Researcher: A phenylalanine set between two cysteines marks this site, a mostly loop-built surface on a DUF6174 domain-containing protein from Longimicrobium sp. The binder is a helical minibinder of 67 residues.

The target sequence is: MKILTPLLLALTLSGCARPFLLPRDEEGEVAAQRRRWESQNLDDYRFTFARTCFCVPLGAVVVEVRDDHVVSVKDAQTGSPVTGPEAQGIPTIDELFDAIDAAADEGTYLDVKYHSSLGYPTEAEIGTLANDAGVRYSVGSVQRVP

The starting binder is: NSIFDKLEEFFEKLYIIIQDAKEIYLKMKENGLLSEEEAEIIRKILIALFEFYGYMYQEFQKKKANQ

In silico complex, binder last:
């Protein structure tokens, strides 16, 4: 019993630096991917969007952005306009980056995947869905519009 | 001031009320003010309200588009 106590103290002193070498650098990654996205110079674009949360359901939609503003949201299955409160909070890609950056700055749970060449987020979980307070976004098919 | 305009305003207000109820639930749960049973009951009520709102608003939009 007495022999184990000194060994535990020695192990704690020698191991103190190792956890800090593994953390994911969320702030550095979001900044790098944002620069990649911005280098595309897309002010006018269309993308598919889905959102999962403890909230009013939103089906998959096609979002059109002009001059960095959402100008159209349409149901991806029917093509019918989606308007009203559930369409509120549908972001531009820039606004999605802002939300990810804010979560990284605050230390909120964050799990983001990025498009390998264009840099935009393809999947973003902010907060935890297990707490009913999180949201997951899916983004795809980003296309320049004329 | 058509009836559709008044219904749109009603749905906007209802959405805000449902979102406020959600926020209160989340705060009470985070602060330990709900038993496990109470939280599950409120959670199920909120899920029902989310789905009811989504359905009713979608039906309203269909009728508005067909006017």
């Amino acid at each position: 019993m007495k022999i184990l106590t000194p060994l535990l103290l020695a192990l704690t002193l020698s191991g103190c630096a190792r956890p800090f070498l593994l953390p994911r650098d969320e702030e550095g990654e979001v900044a790098a991917q944002r620069r990649r996205w911005e280098s595309q110079n897309l002010d006018d674009y269309r993308f598919t969007f889905a959102r999962t949360c403890f909230c009013v359901p939103l089906g998959a939609v096609v979002v059109e952005v002009r001059d960095d503003h959402v100008v159209s949201v349409k149901d991806a299955q029917t093509g019918s306009p989606v308007t009203g409160p559930e369409a509120q909070g549908i972001p531009t890609i820039d606004e999605l980056f802002d939300a990810i950056d804010a979560a990284a700055d605050e230390g909120t749970y964050l799990d983001v995947k990025y498009h390998s060449s264009l840099g935009y987020p393809t999947e973003a979980e902010i907060g935890t869905l297990a707490n009913d307070a999180g949201v997951r976004y899916s983004v795809g098919s980003v296309q320049r519009v004329p | 001031n058509s009836i559709f305009d008044k219904l749109e305003e009603f749905f906007e207000k209802l959405y805000i009320i449902i979102q406020d109820a959600k926020e209160i639930y989340l705060k009470m749960k985070e602060n330990g003010l709900l038993s496990e049973e109470e939280a599950e009951i409120i959670r199920k009520i909120l899920i029902a309200l989310f789905e009811f709102y989504g359905y009713m608003y979608q039906e309203f939009q269909k009728k508005k588009a067909n006017q």

How do they meet?

Modeller: All the structures and outcomes here are computed predictions, and none is measured. That phenylalanine, target F54, is surrounded by binder K22 and Y25 from the first helix and R43, L46, I47 and F50 from the second. Binder Y25, K29 and R43 make polar contacts with target D132, while Y15, F50 and Y53 touch target V56. Farther along, binder Y57 and Q61 meet the target's T83 to P85 stretch. Each candidate is compared with the template, the best design so far.

Researcher: What does Q58R, in the binder's second helix, do to predicted target engagement?

Modeller: Probably nothing much. Q58 has no steady partner, whereas the longer, positive arginine forms salt bridges with target D75 and E86 and touches V82. Binder Q61 also gains a hydrogen bond to the target's T83 backbone. The charges suit each other, yet these contacts bring no clear advantage, and the template stays.

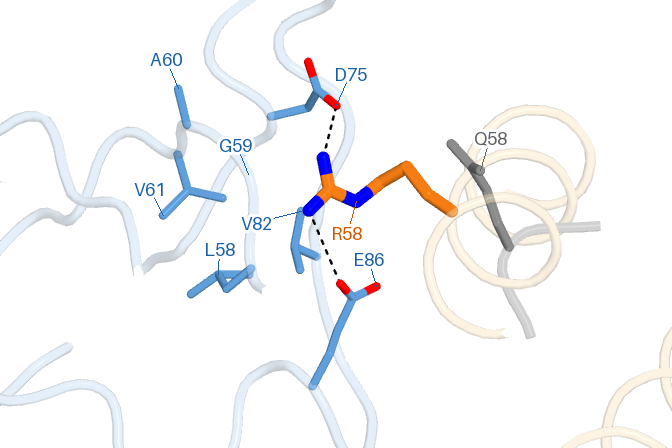
Q58R near target D75, V82 and E86, with the old side chain gray, the new one orange and target residues blue. Only one of the repeated predictions is pictured each time, with dashes for its possible hydrogen bonds; the description keeps to bonds found in a majority of the models.

Researcher: Which direction does predicted binding move with Y25N, in the first helix?

Modeller: Steeply downward. Tyrosine lies against target F54 and D132 and hydrogen-bonds to the aspartate. With asparagine the binder cannot be placed reliably, so there are no new contacts to interpret. The short amide presumably lacks both the ring's surface and its reach.

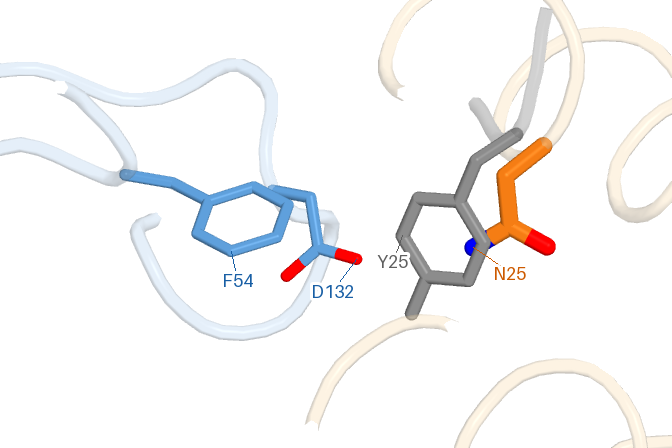
Y25N with target F54 and D132.

Researcher: Does Y57M, in the second helix, leave predicted affinity intact?

Modeller: Yes, it is expected to hold. Tyrosine rests on target T83, G84 and P85, while methionine only grazes P85 and E86, and binder Q61 loses its hydrogen bond to T83. That suggests the ring contributes little overall. The template keeps Y57.

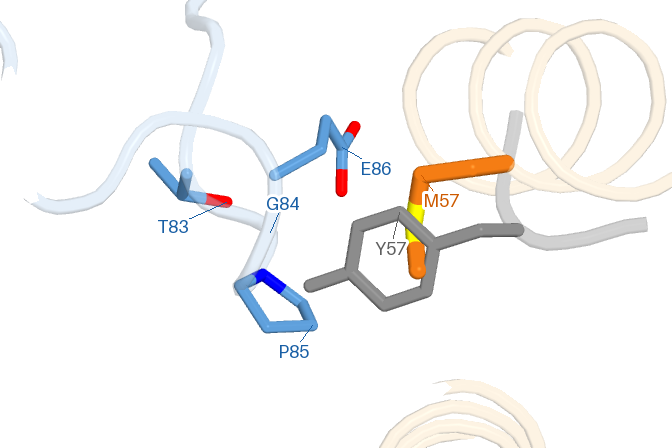
Y57M beside target T83, G84, P85 and E86.

Researcher: What consequence do you predict for K22Y, in the first helix?

Modeller: Probably far weaker engagement. Lysine lays its chain against target F54 and hydrogen-bonds to that residue's backbone. The tyrosine candidate has no dependable docked arrangement. I infer that a broad, rigid ring cannot stand in for a slender chain with a charged tip here.

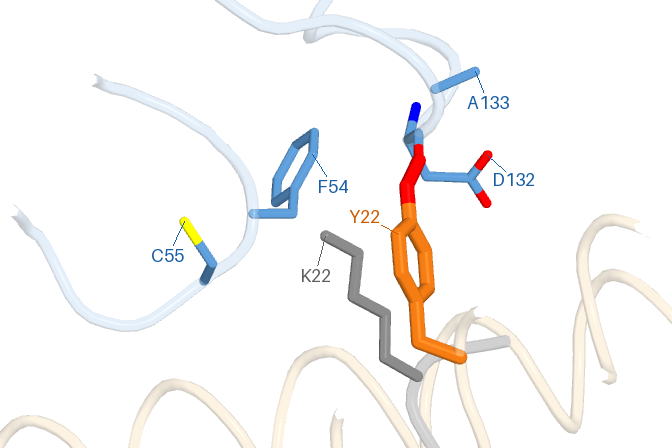
K22Y among target F54, C55, D132 and A133.

Researcher: Which way does predicted binding go with Y57H?

Modeller: Upward, and this candidate becomes the template. In place of tyrosine's contacts with target T83 to P85, the smaller histidine touches E86 and hydrogen-bonds to it. Binder Q61 settles closer to T83, bonding to its backbone, although K29 loses a backbone bond to target N131 and R43 some contact with D132. The gain could come from the new bond or from shedding bulk.

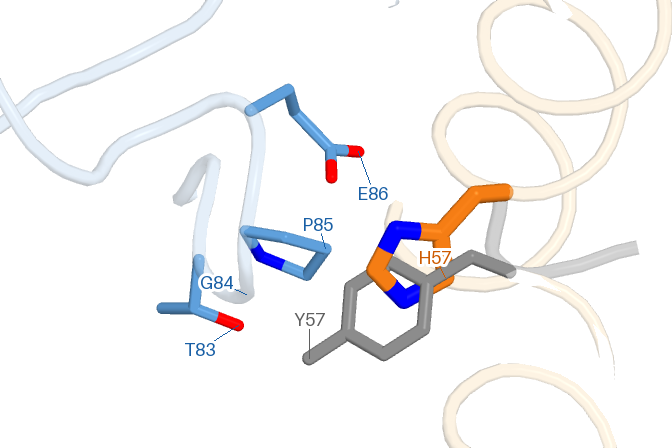
Y57H beside target T83, G84, P85 and E86.

Researcher: Is predicted affinity preserved with Q61I, one turn farther along?

Modeller: Yes, it stays about level. Glutamine touches target V82 and T83 and hydrogen-bonds to T83, including its backbone. Nonpolar isoleucine keeps only surface contact with T83. Meanwhile binder Q58 gains a hydrogen bond to target E86 and R43 regains contact with D132, which may compensate. Q61 stays.

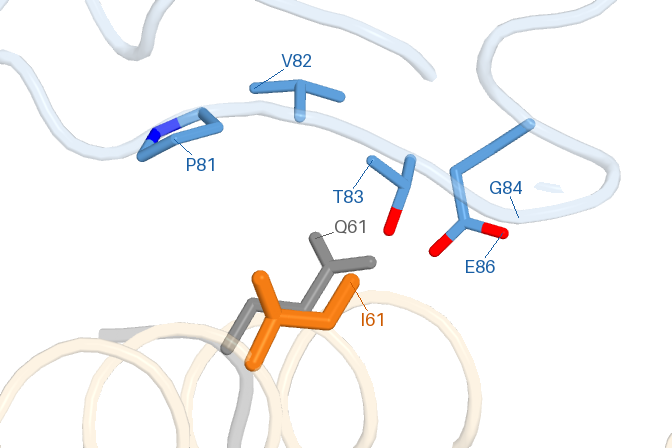
Q61I near target V82, T83 and E86.

Researcher: What do you predict for A65S, near the binder's C-terminus?

Modeller: Probably no change in engagement. Alanine just brushes target P81, and serine adds a hydrogen bond to S80. At the rim of an interface, such a bond may be worth little more than the water it displaces. The template keeps alanine.

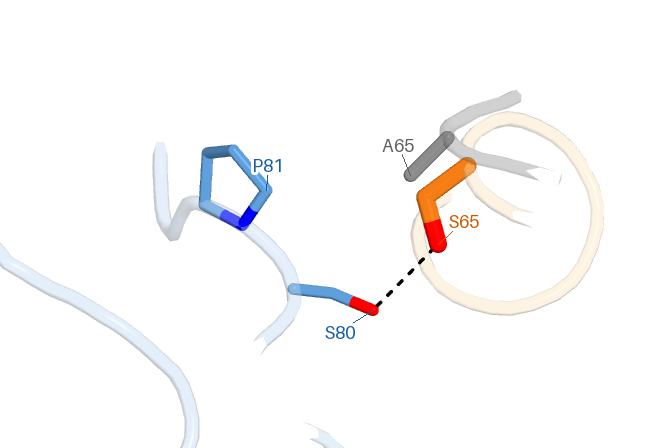
A65S with target S80 and P81.

Researcher: Where does predicted binding head with H57A?

Modeller: Nowhere; it stays flat. Alanine gives up the hydrogen bond to target E86 and hardly reaches that residue. Binder Q61 loses some of its hold on T83, while Y15 gains contact with E86. So histidine's bond looks dispensable, and its advantage over tyrosine may owe more to size. H57 remains.

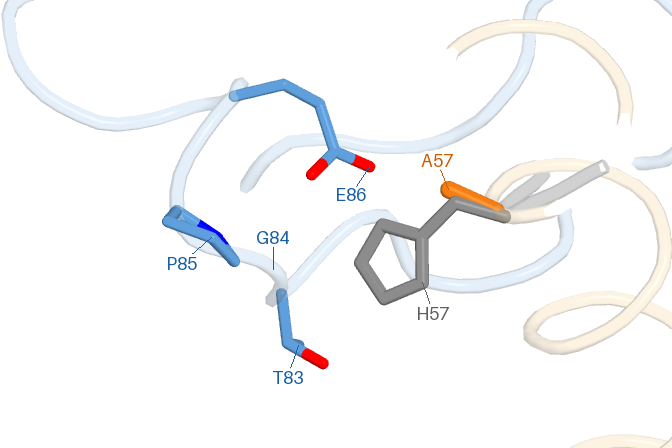
H57A beside target P85 and E86.

Researcher: Does predicted affinity hold with L26F, in the first helix?

Modeller: Yes, it is essentially unchanged. Leucine makes only glancing contact with target F54 and D132 in this template. Phenylalanine lies against both, and binder R43 adds contact with D132. The position apparently has room for a ring without rewarding one, so L26 stays.

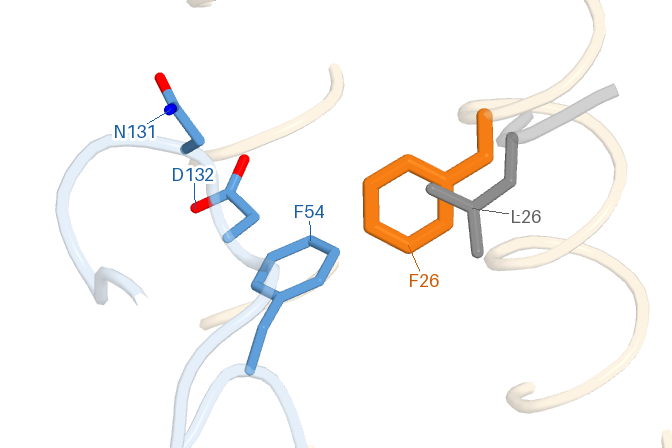
L26F near target F54, N131 and D132.

Researcher: How should I47M, in the second helix, affect engagement?

Modeller: Engagement is probably stronger, and this is the new template, with H57 and M47. Isoleucine touches target F54 alone. Methionine keeps that contact and extends to P57, which binder E51 now touches too. A longer, unbranched nonpolar chain seems well suited to spanning the two target rings.

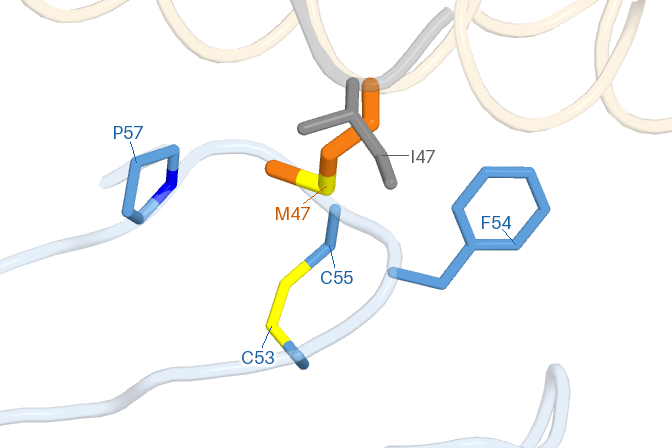
I47M with target C53, F54, C55 and P57.

Researcher: Which direction does predicted binding take with A65M?

Modeller: Neither; it stays level. Alanine skims target S80 and P81, and methionine makes fuller contact with P81. As with serine, an extra contact at this edge seems to count for little. A65 is retained.

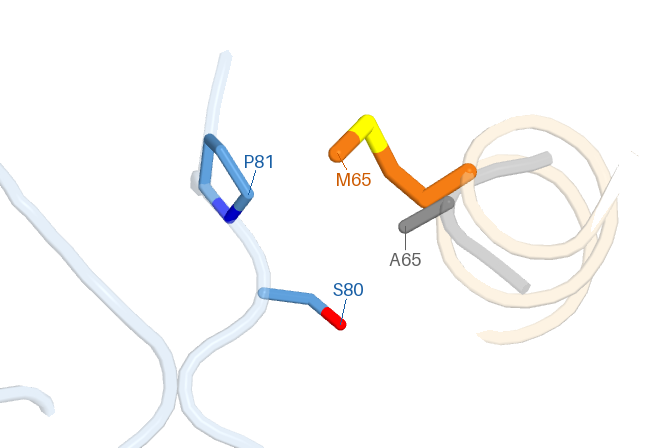
A65M with target S80 and P81.

Researcher: Does Y53G, midway along the second helix, leave predicted affinity intact?

Modeller: No, it is predicted to drop sharply. Tyrosine bridges target V56 and P85, and glycine holds neither. Losses spread along the helix: binder R43 and Q61 lose hydrogen bonds to the backbones of target L129 and T83, and K62 leaves T78. Glycine also tends to loosen helices, so both the missing ring and added flexibility may contribute.

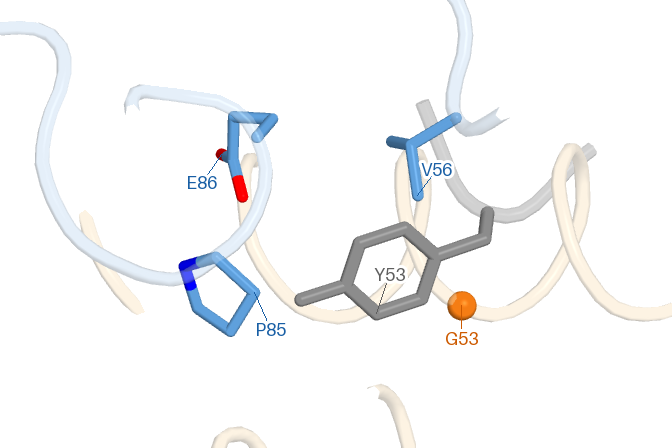
Y53G near target V56, P85 and E86.

Researcher: What consequence do you expect from F50I, one turn earlier?

Modeller: Probably weaker engagement. Both side chains touch target F54, C55 and V56, so the contacts alone do not explain it. A flat aromatic ring may cover this nonpolar loop more snugly than a smaller, branched chain. F50 stays.

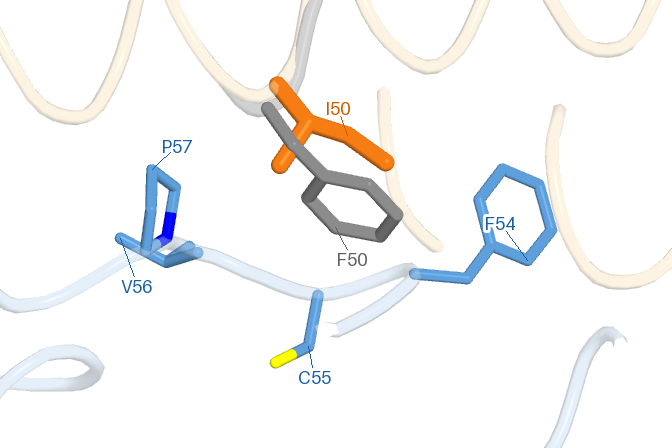
F50I against target F54, C55, V56 and P57.

Researcher: Which way does E51Q, next door, move predicted binding?

Modeller: It stays flat. Glutamate and glutamine are similar in shape and both rest against target P57. Proline offers no charged partner, which may be why removing the charge matters so little. The template keeps E51.

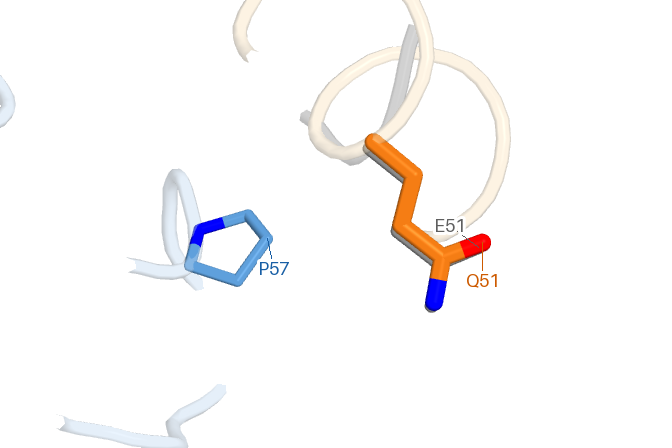
E51Q beside target P57.

Researcher: Is predicted affinity unchanged by Q58R on the present template?

Modeller: No, it is predicted to rise, and R58 joins the template. Glutamine only brushes target L58. Arginine forms a salt bridge with D75, hydrogen-bonds to the G59 backbone and lies against V82. Binder K62 also pairs with target D75 and A65 meets S80, though E51 leaves P57.

This replacement is neutral in the starting design, where arginine pairs with both D75 and E86. With H57 and M47 present it seems to find a better seat, but their separate roles are unresolved.

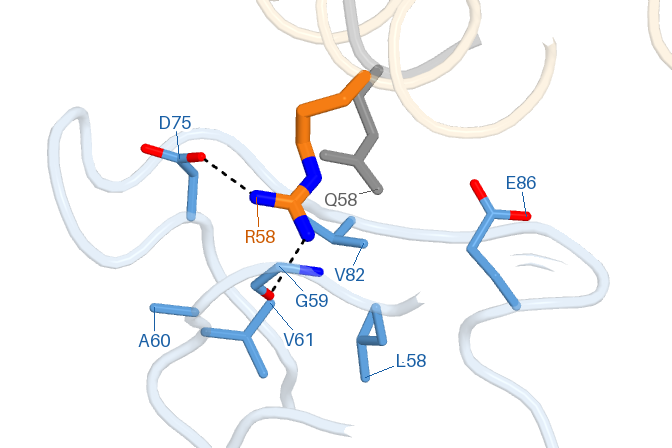
Q58R near target L58, G59, D75 and V82.

Researcher: What do you predict for engagement with H57F?

Modeller: Probably much weaker engagement. Phenylalanine cannot make histidine's hydrogen bond to target E86 and sits on G84 and P85, much as tyrosine does. Binder Q61, K62 and A65 lose their contacts with target V82, D75 and S80, respectively. Since alanine is tolerated in an earlier template, the lost bond is an unlikely sole cause. The larger ring may push this end of the helix out of place. H57 stays.

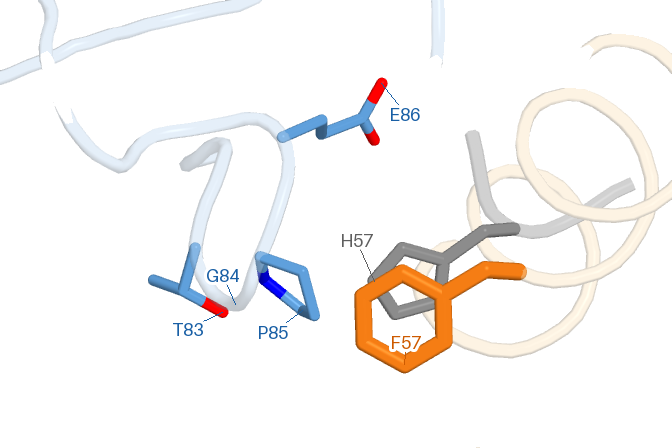
H57F beside target G84, P85 and E86.

Researcher: In which direction does predicted binding shift with Q61V?

Modeller: Downward. Glutamine touches target V82 and hydrogen-bonds to T83, whereas short valine scarcely reaches P81 and T83. Binder R58 loses its bond to the G59 backbone, K62 its salt bridge with D75 and A65 its contact with S80, although E51 returns to P57. Isoleucine's earlier tolerance may reflect its extra length, or a template that lacks this network around R58.

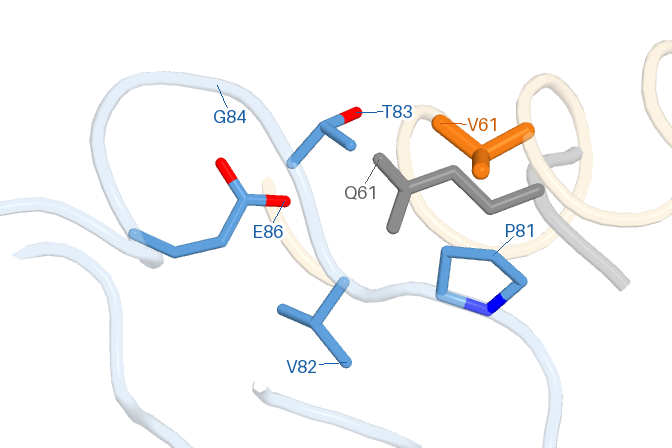
Q61V near target P81, V82 and T83.

Researcher: Does Q61E leave predicted affinity intact?

Modeller: No, it is expected to drop. Glutamate still hydrogen-bonds to target T83 but loses the backbone bond and the V82 contact. It has glutamine's shape without the amide hydrogen-bond donor, and its negative charge may be unwelcome near target E86. Q61 stays.

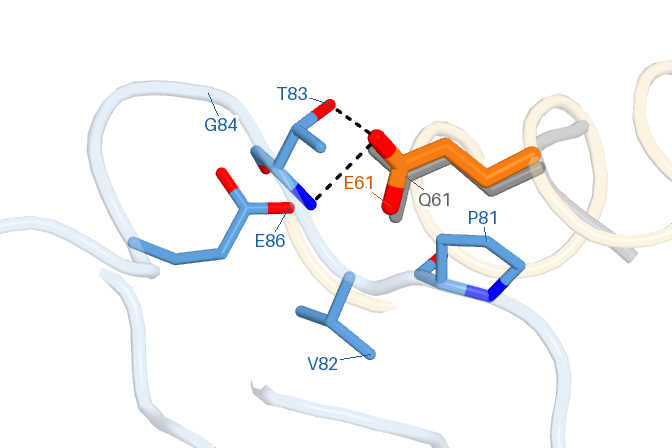
Q61E near target V82, T83 and E86.

Researcher: Which design comes out best overall?

Modeller: The one carrying I47M+Y57H+Q58R. It is predicted to engage far better than the starting binder, and its interface is modelled with confidence.

Its sequence is: NSIFDKLEEFFEKLYIIIQDAKEIYLKMKENGLLSEEEAEIIRKILMALFEFYGYMHREFQKKKANQ

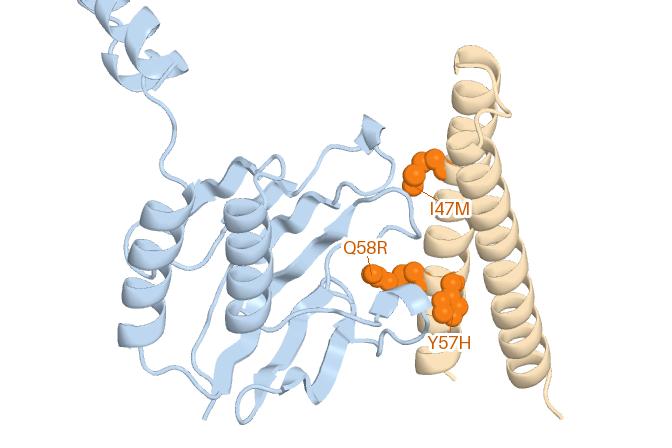
The final complex, with the target pale blue, the binder pale orange and the side chains that differ from the start as orange spheres.

Researcher: What does this target want from a binder?

Modeller: The predictions favor a close-fitting cover over the target's F54 to P57 loop. On the binder, that means lysine at 22 to reach the F54 backbone, aromatic rings at 25 and 50, and flexible methionine at 47 to span F54 and P57. Tyrosine at 53 links target V56 to P85, while binder K29 and R43 supply positive partners for target D132.

At the other end, they favor a compact residue such as histidine at binder position 57. With H57 and M47 in place, arginine at 58 joins K62 in pairing with target D75, and glutamine at 61 bonds to target T83. Binder positions 26, 51 and 65 tolerate the replacements tried, without gain.

They argue against shrinking the binder's aromatic residues at 25, 50 or 53, putting tyrosine at 22 or phenylalanine at 57, and using valine or glutamate at 61.